Fitting an antibody to the helices of a phosphotransferase IIA component

The binder, an antibody Fv, covers a largely helical surface where hydrophobic side chains lie among charged and polar ones. This surface belongs to the IIA component of the lactose/cellobiose-specific phosphotransferase system from Bacillota.

Target sequence: MDVYEISFELILHAGDAKSKCLMAIESAREEEFEESEQYMAEATESMKLAHKCQMDLIQSEAKGEKVEITVLLVHAQDHLAMALSALDHAKELIEMHKKFFELSNQVKQLIKN

Starting design: VH: EVQLVQSGAEVKKPGESLKISCKGSGYDFTYTAIGWVRQMPGKGLEWMGDIYIPPNRSTYSEKFKVQVTISADKSISTAYLQWSSLKASDTAMYYCARSDLLRDGDPGVPYDYWGQGTLVTVSS VL: DIVMTQTPLSLSVTPGQPASISCRSSQSLLDSDGNSYLHWYLQKPGQSPQLLIYKASNRFSGVPDRFSGSGSGTDFTLKISRVEAEDVGVYYCSQRFTTQSTFGQGTKVEIK

Backbone model:
């Protein structure tokens, strides 16, 4: 697999993880919390695939097999880092939506009374 | 000249399988993605999914991910959209469109060239 | 899915007058690279869609300079400074943030 294929593999797995994070947040905003958890599980799985690609590169370098550094490979590392950040932020945003849902229900009960 | 040429119109019955094609020419197919977009009669555009040629991986809309399979044959510069069992509600125009992955190195680049469309009619 | 909402859904314009189409996304399309992954397409009657504007404000090759895009994050605008007869059709905004995509409902532009 050439450097461009490895780079796009990283970009695509990281991109899929980010997309699933956004879908999870949208589901939580719509109060579909089971669906949100499913998207987060899918995001985590995509992130594992991205990490595997990255670990294969690190292990090859550790064995003395030099990996050519290209602009595209460096760009792929940015996608990996951004996907990890997106996953962490999505977890927090989903918790905020759950708490907002709970508060909204408490307010509705107070208004009802 | 960048061209995407789709297979011809299809008339099918519910329950039948179908595979339609999108052949690219005039560019290097290797560093591109091909998306599929549905347009139901009189309706707007709906994204169905993409095939990313490197690394030969498909992504799907949640609506379509269990309904269709998107694939490609790099050796003949062709992407495919296929159904295992058509429904009458699958009657629509289907467009393929390409993204140049080398423009930004990002999967989110626009569809810069589109095929002519393939009309699929599914009726009893 | 990220919902894309276009307004108006239909627009009737006197030739030579400006037109403006709004597109709003349910989530920010602004990535950490500073780009908003919002694209504009035109589908002329009986034709395939064609790319007009990519990443909010960049005109695609061959697109006349009377077309311009603006906006960032969640609110985007397509402007046509002087509408011509060849500009009739349905205009779509579309997000393609990472590996998922959605289209707006479309805005039909007609000449009155």
């Amino acid at each position: 697999m050439d450097v461009y294929e490895i780079s796009f593999e990283l970009i695509l797995h990281a991109g899929d993880a980010k997309s699933k994070c956004l879908m999870a947040i949208e589901s939580a905003r719509e109060e579909e919390f089971e669906e949100s958890e499913q998207y987060m599980a899918e995001a985590t799985e995509s992130m594992k695939l991205a990490h595997k690609c990255q670990m294969d590169l690190i292990q090859s370098e550790a064995k003395g097999e030099k990996v050519e550094i290209t602009v595209l490979l460096v760009h792929a590392q940015d996608h990996l880092a951004m996907a990890l950040s997106a996953l962490d932020h999505a977890k927090e945003l989903i918790e905020m939506h759950k708490k907002f849902f709970e508060l909204s229900n408490q307010v509705k009960q107070l208004i009802k009374n | 000249e960048v061209q995407l040429v789709q297979s011809g119109a299809e008339v099918k019955k519910p329950g039948e399988s179908l595979k339609i094609s999108c052949k690219g020419s005039g560019y290097d197919f290797t560093y591109t993605a091909i998306g599929w977009v549905r347009q139901m009669p009189g309706k707007g555009l709906e994204w169905m999914g993409d095939i990313y040629i490197p690394p030969n991986r498909s992504t799907y809309s949640e609506k379509f991910k269990v309904q269709v399979t998107i694939s490609a044959d790099k050796s003949i510069s062709t992407a495919y959209l296929q159904w295992s069992s058509l429904k009458a509600s699958d009657t629509a125009m289907y467009y393929c469109a390409r993204s140049d992955l080398l423009r930004d190195g990002d999967p989110g680049v626009p569809y810069d060239y589109w095929g002519q469309g393939t009309l699929v009619t599914v009726s009893s | 899915d990220i919902v894309m909402t276009q307004t108006p859904l239909s627009l009737s314009v006197t030739p030579g007058q400006p037109a403006s189409i709004s597109c709003r996304s349910s989530q920010s399309l602004l990535d950490s690279d500073g780009n908003s992954y919002l694209h504009w397409y035109l589908q002329k009657p009986g034709q395939s869609p064609q790319l007009l504007i990519y990443k909010a404000s960049n005109r695609f090759s061959g697109v006349p300079d009377r077309f311009s895009g603006s906006g960032s994050g969640t609110d985007f605008t397509l402007k046509i400074s002087r509408v011509e007869a060849e500009d009739v059709g349905v205009y779509y905004c579309s997000q393609r943030f990472t590996t998922q995509s959605t289209f707006g409902q479309g805005t039909k532009v007609e000449i009155k």

Numbering is sequential along each chain. All structures and changes in binding are computed predictions, and none has been checked by experiment. Each variant is made from, and compared with, the best design so far, called the baseline.

Q: Heavy-chain Gly105 only grazes the target, near Phe8, Leu72 and His75. What does leucine in its place do?

A: It is predicted to be tolerated, and the baseline stays. Leucine rests against target Leu72 and His75, and its backbone hydrogen-bonds to His75. Heavy-chain Pro54 loses contact with target Glu5, perhaps offsetting the gain.

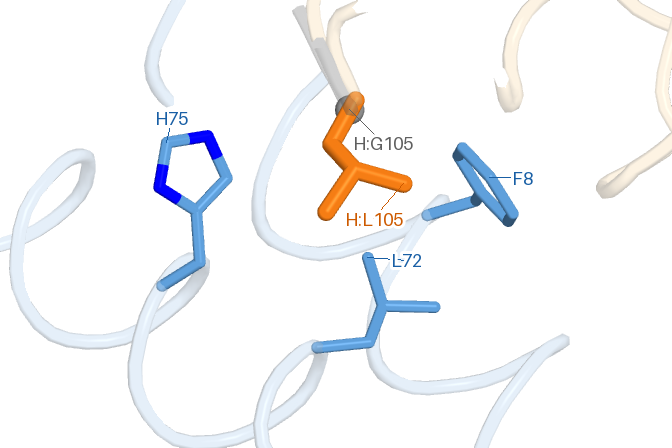
Leucine (orange) in place of heavy-chain Gly105 (gray), with target Phe8, Leu72 and His75 (blue). Here and below, any dashes link polar atoms that lie close in one sampled model; a bond that most other predictions lack is treated as absent in the text.

Q: Heavy-chain Tyr52 touches target Leu12, heavy-chain Thr59 has no steady partner, and heavy-chain Leu101 touches target Phe8. What happens with leucine, methionine and phenylalanine in their respective places?

A: The variant is far inferior by the score. It cannot be placed reliably on the target, so contacts cannot show which substitution is responsible.

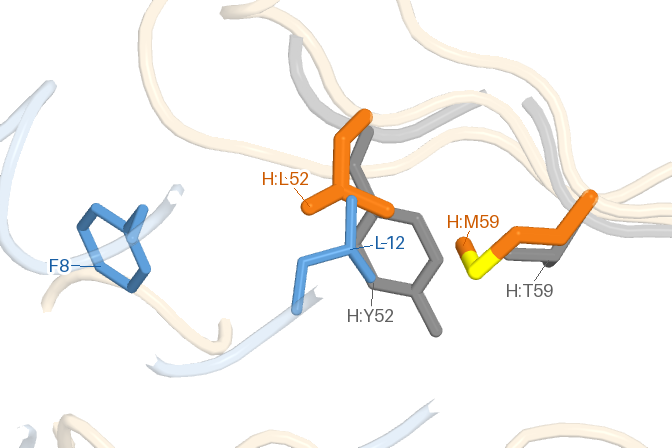
Leucine and methionine in place of heavy-chain Tyr52 and Thr59, laid onto the earlier pose beside target Phe8 and Leu12.

Q: Heavy-chain Pro55 lies against target Glu9 and Leu12, while heavy-chain Gly105 and Gly108 make little or no contact. What about arginine in place of Pro55, leucine in place of Gly105 and arginine in place of Gly108?

A: The combination is predicted to be advantageous and becomes the baseline. Arg55 touches target Glu5 and Ile6 and forms salt bridges with Glu9 and Asp56. Leu105 meets target Leu72 and His75, and Arg108 hydrogen-bonds to target Ser19. The pose shifts, giving the light chain contacts with target Met23 and Glu26 but breaking the salt bridge from heavy-chain Glu62 to target Lys20. Charge pairing may help, though no single substitution can take the credit.

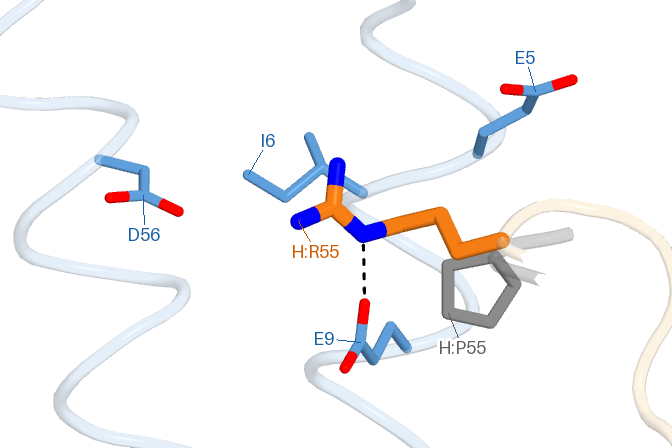
Arginine in place of heavy-chain Pro55, with the old binder laid onto the new pose beside target Glu5, Ile6, Glu9 and Asp56.

Q: Heavy-chain Ser58 has no steady target contact. Does threonine in its place matter?

A: The score is about level, and serine stays. Threonine also finds no partner, which probably explains the indifference.

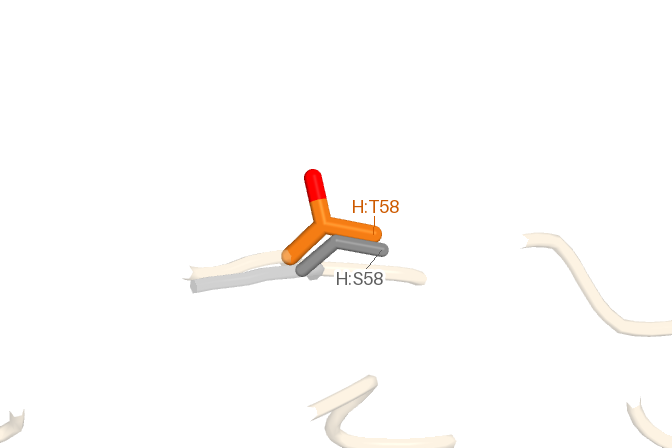
Threonine in place of heavy-chain Ser58, with no target residue close enough to draw.

Q: Heavy-chain Asp28, in CDR-H1, also lacks a steady partner. How does asparagine in its place fare?

A: This variant is superior by the score and is carried forward. Asparagine makes no steady contact either, so contacts do not explain the gain. Removing a negative charge might ease long-range repulsion from the acidic target.

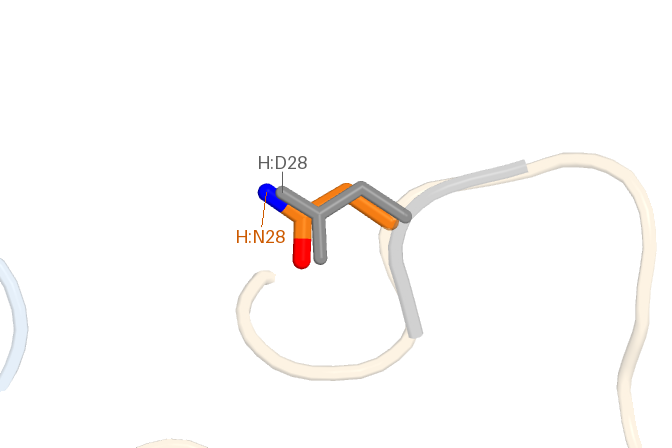
Asparagine in place of heavy-chain Asp28, with no target residue nearby.

Q: What about lysine in place of the unengaged heavy-chain Ser58?

A: Lysine is predicted to be tolerated but is not kept. Although heavy-chain Arg57 gains contact with target Leu12, lysine engages nothing, suggesting that this position contributes little.

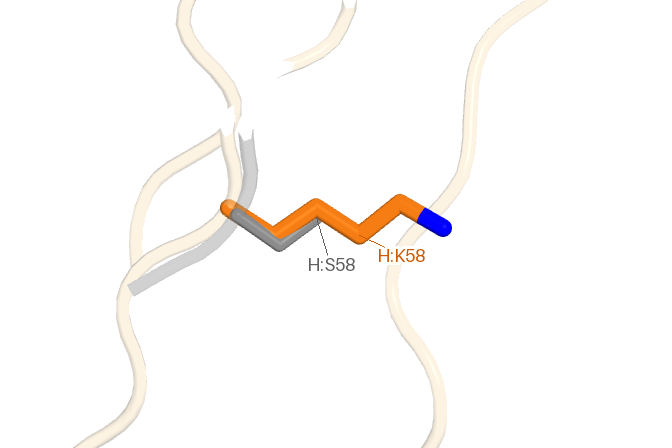
Lysine in place of heavy-chain Ser58, with no target residue in range.

Q: Light-chain Ser28 hydrogen-bonds through its backbone to target Glu26, light-chain Asp31 pairs with target Lys18, and light-chain Phe97 covers target Ser19, Leu22 and Met23. What follows from tyrosine, phenylalanine and isoleucine in their respective places?

A: Together they are predicted to be severely damaging, and no dependable pose emerges. Losing both a salt bridge and the aromatic packing at position 97 is a plausible cause, but the effects cannot be separated.

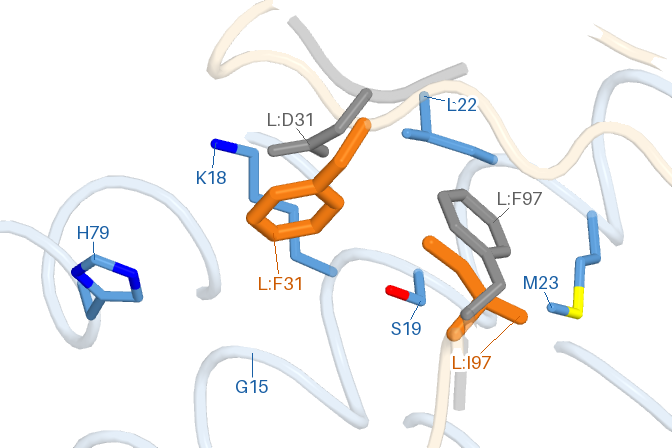
Isoleucine and phenylalanine in place of light-chain Phe97 and Asp31, near target Lys18, Ser19, Leu22 and Met23.

Q: Heavy-chain Asp106 has no steady target contact in this baseline. What does glycine in its place bring?

A: The score hardly moves, so aspartate stays. Glycine brushes target Ile11 and heavy-chain Leu105 leaves target Leu72, apparently at little cost.

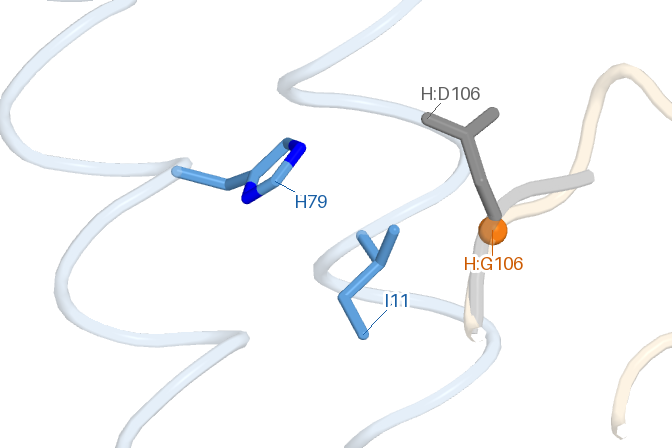
Glycine in place of heavy-chain Asp106, with target Ile11 and His79.

Q: Heavy-chain Arg57 forms a salt bridge with target Glu9 and leans on target His13. How does tyrosine in its place compare?

A: Tyrosine is predicted to be advantageous and joins the baseline. It lies against target Leu12, His13 and Leu49, while heavy-chain Leu105 gains packing with target His75. A broad ring probably suits this partly hydrophobic patch better than a flexible, charged side chain.

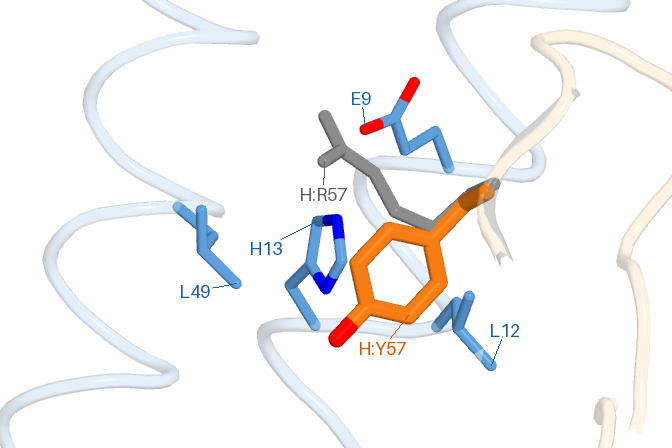
Tyrosine in place of heavy-chain Arg57, with target Glu9, Leu12, His13 and Leu49.

Q: Heavy-chain Arg55 touches target Glu5 and Ile6 and pairs with Glu9 and Asp56. What if proline returns in its place?

A: The reversal is predicted to be tolerated, and arginine stays. Proline sits against target Glu9 and Leu12, while heavy-chain Tyr57 loses target Leu49. Proline's rigidity and packing may compensate for the salt bridges, which appear dispensable here.

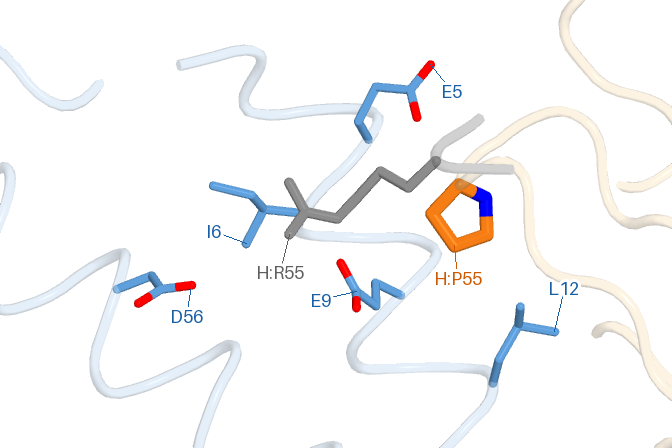
Proline in place of heavy-chain Arg55, with target Glu5, Ile6, Glu9, Leu12 and Asp56.

Q: Heavy-chain Arg55 holds those target acids, heavy-chain Tyr57 covers the target's Leu12 patch, and heavy-chain Leu105 meets target Leu72 and His75. What about phenylalanine, isoleucine and glycine in their respective places?

A: By the score, this variant is far inferior. Phe55 touches target Phe8, Glu9 and Leu12, Ile57 reaches only target Glu9, and Gly105 skims the surface. The combined loss of charge pairing and packing probably matters, but no substitution can be blamed alone.

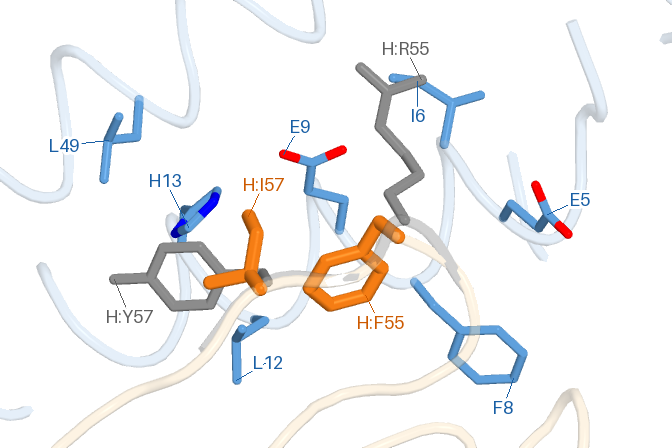
Phenylalanine and isoleucine in place of heavy-chain Arg55 and Tyr57, near target Phe8, Glu9, Leu12, His13 and Leu49.

Q: How does asparagine fare in place of heavy-chain Arg55, the partner of target Glu9 and Asp56?

A: It is predicted to be damaging and is dropped. Asparagine touches target Phe8 and Glu9 without salt bridges, and nearby contacts rearrange. A likely reason is that it offers neither arginine's charge nor proline's rigidity.

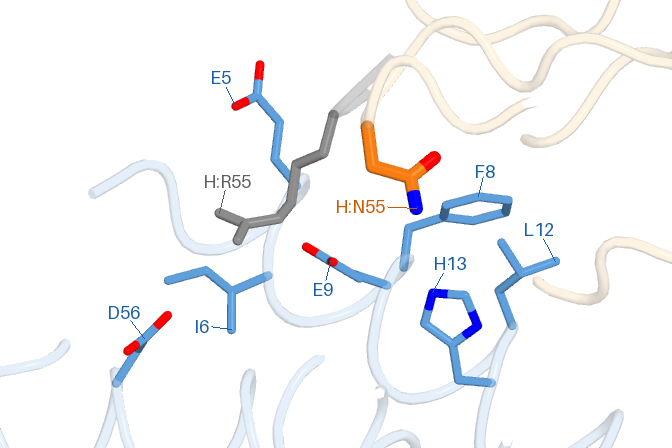
Asparagine in place of heavy-chain Arg55, near target Glu5, Phe8, Glu9 and Asp56.

Q: Heavy-chain Leu101 rests on target Phe8. What does phenylalanine in its place do on its own?

A: The variant is about equal by the score, so leucine stays. The new ring also meets target Phe8, suggesting that either hydrophobic side chain serves. This substitution alone therefore seems unlikely to explain the earlier loss involving heavy-chain positions 52 and 59.

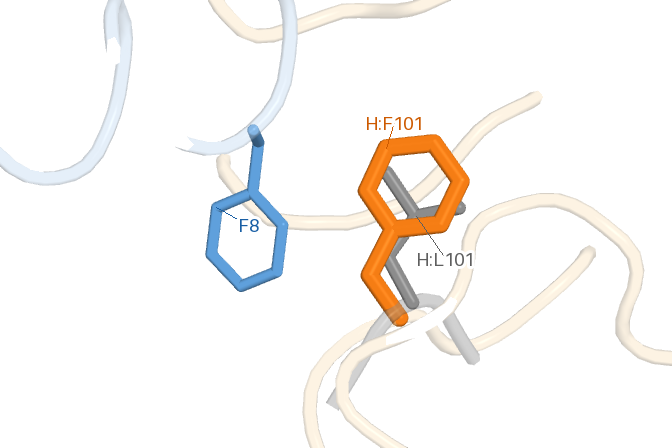
Phenylalanine in place of heavy-chain Leu101, with target Phe8.

Q: Light-chain Thr98 touches target Lys20 and Met23. What happens with phenylalanine in its place?

A: The substitution is predicted to be severely damaging. The ring lies instead against target Leu12, Gly15, Asp16 and Ser19. Hydrogen bonds from heavy-chain Arg108 to target Ser19 and from light-chain Gln27 to target Ser27 disappear, suggesting that the added bulk disturbs the fit of both chains.

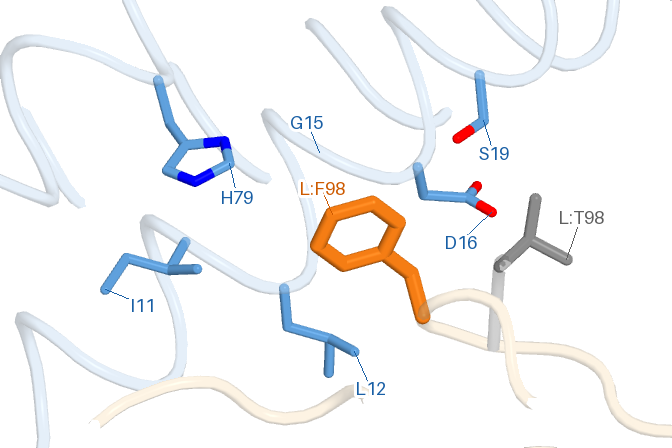
Phenylalanine in place of light-chain Thr98, with the old binder laid onto the new pose beside target Leu12, Gly15, Asp16 and Ser19.

The best design carries heavy-chain Asn28, Arg55, Tyr57, Leu105 and Arg108, with the light chain unchanged. It is far superior to the start by the score, and its interface is modelled with moderate confidence.

Final design: VH: EVQLVQSGAEVKKPGESLKISCKGSGYNFTYTAIGWVRQMPGKGLEWMGDIYIPRNYSTYSEKFKVQVTISADKSISTAYLQWSSLKASDTAMYYCARSDLLRDLDPRVPYDYWGQGTLVTVSS VL: DIVMTQTPLSLSVTPGQPASISCRSSQSLLDSDGNSYLHWYLQKPGQSPQLLIYKASNRFSGVPDRFSGSGSGTDFTLKISRVEAEDVGVYYCSQRFTTQSTFGQGTKVEIK

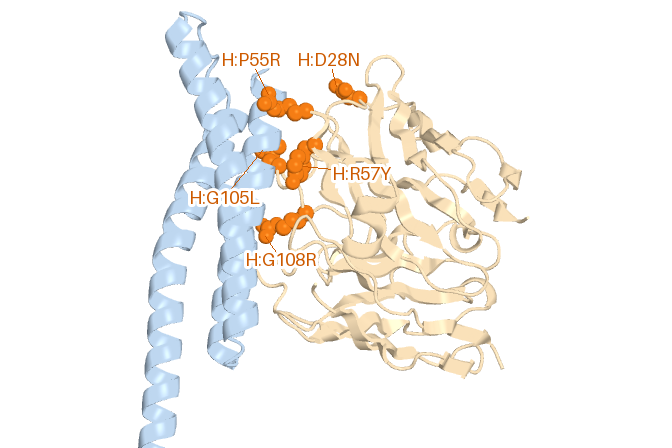
The final complex, with the target pale blue, the binder pale orange and the substituted side chains as orange spheres.

For this target, the predictions favor hydrophobic cover over its Phe8 and Leu12, with polar partners around them. On the heavy chain, that means tyrosine at 57, leucine or phenylalanine at 101, and arginine or proline at 55, with neutral asparagine at 28 outside the contact area. Heavy-chain Leu105 and Arg108 reach target His75 and Ser19, respectively, though neither shows a benefit in isolation. On the light chain, the predictions favor keeping acidic Asp31 opposite target Lys18, aromatic Phe97 over target Leu22 and Met23, and compact Thr98. They disfavor asparagine at heavy-chain 55, a bulky ring at light-chain 98 and, on the evidence of combined substitutions only, removing heavy-chain Tyr52 or light-chain Asp31 and Phe97.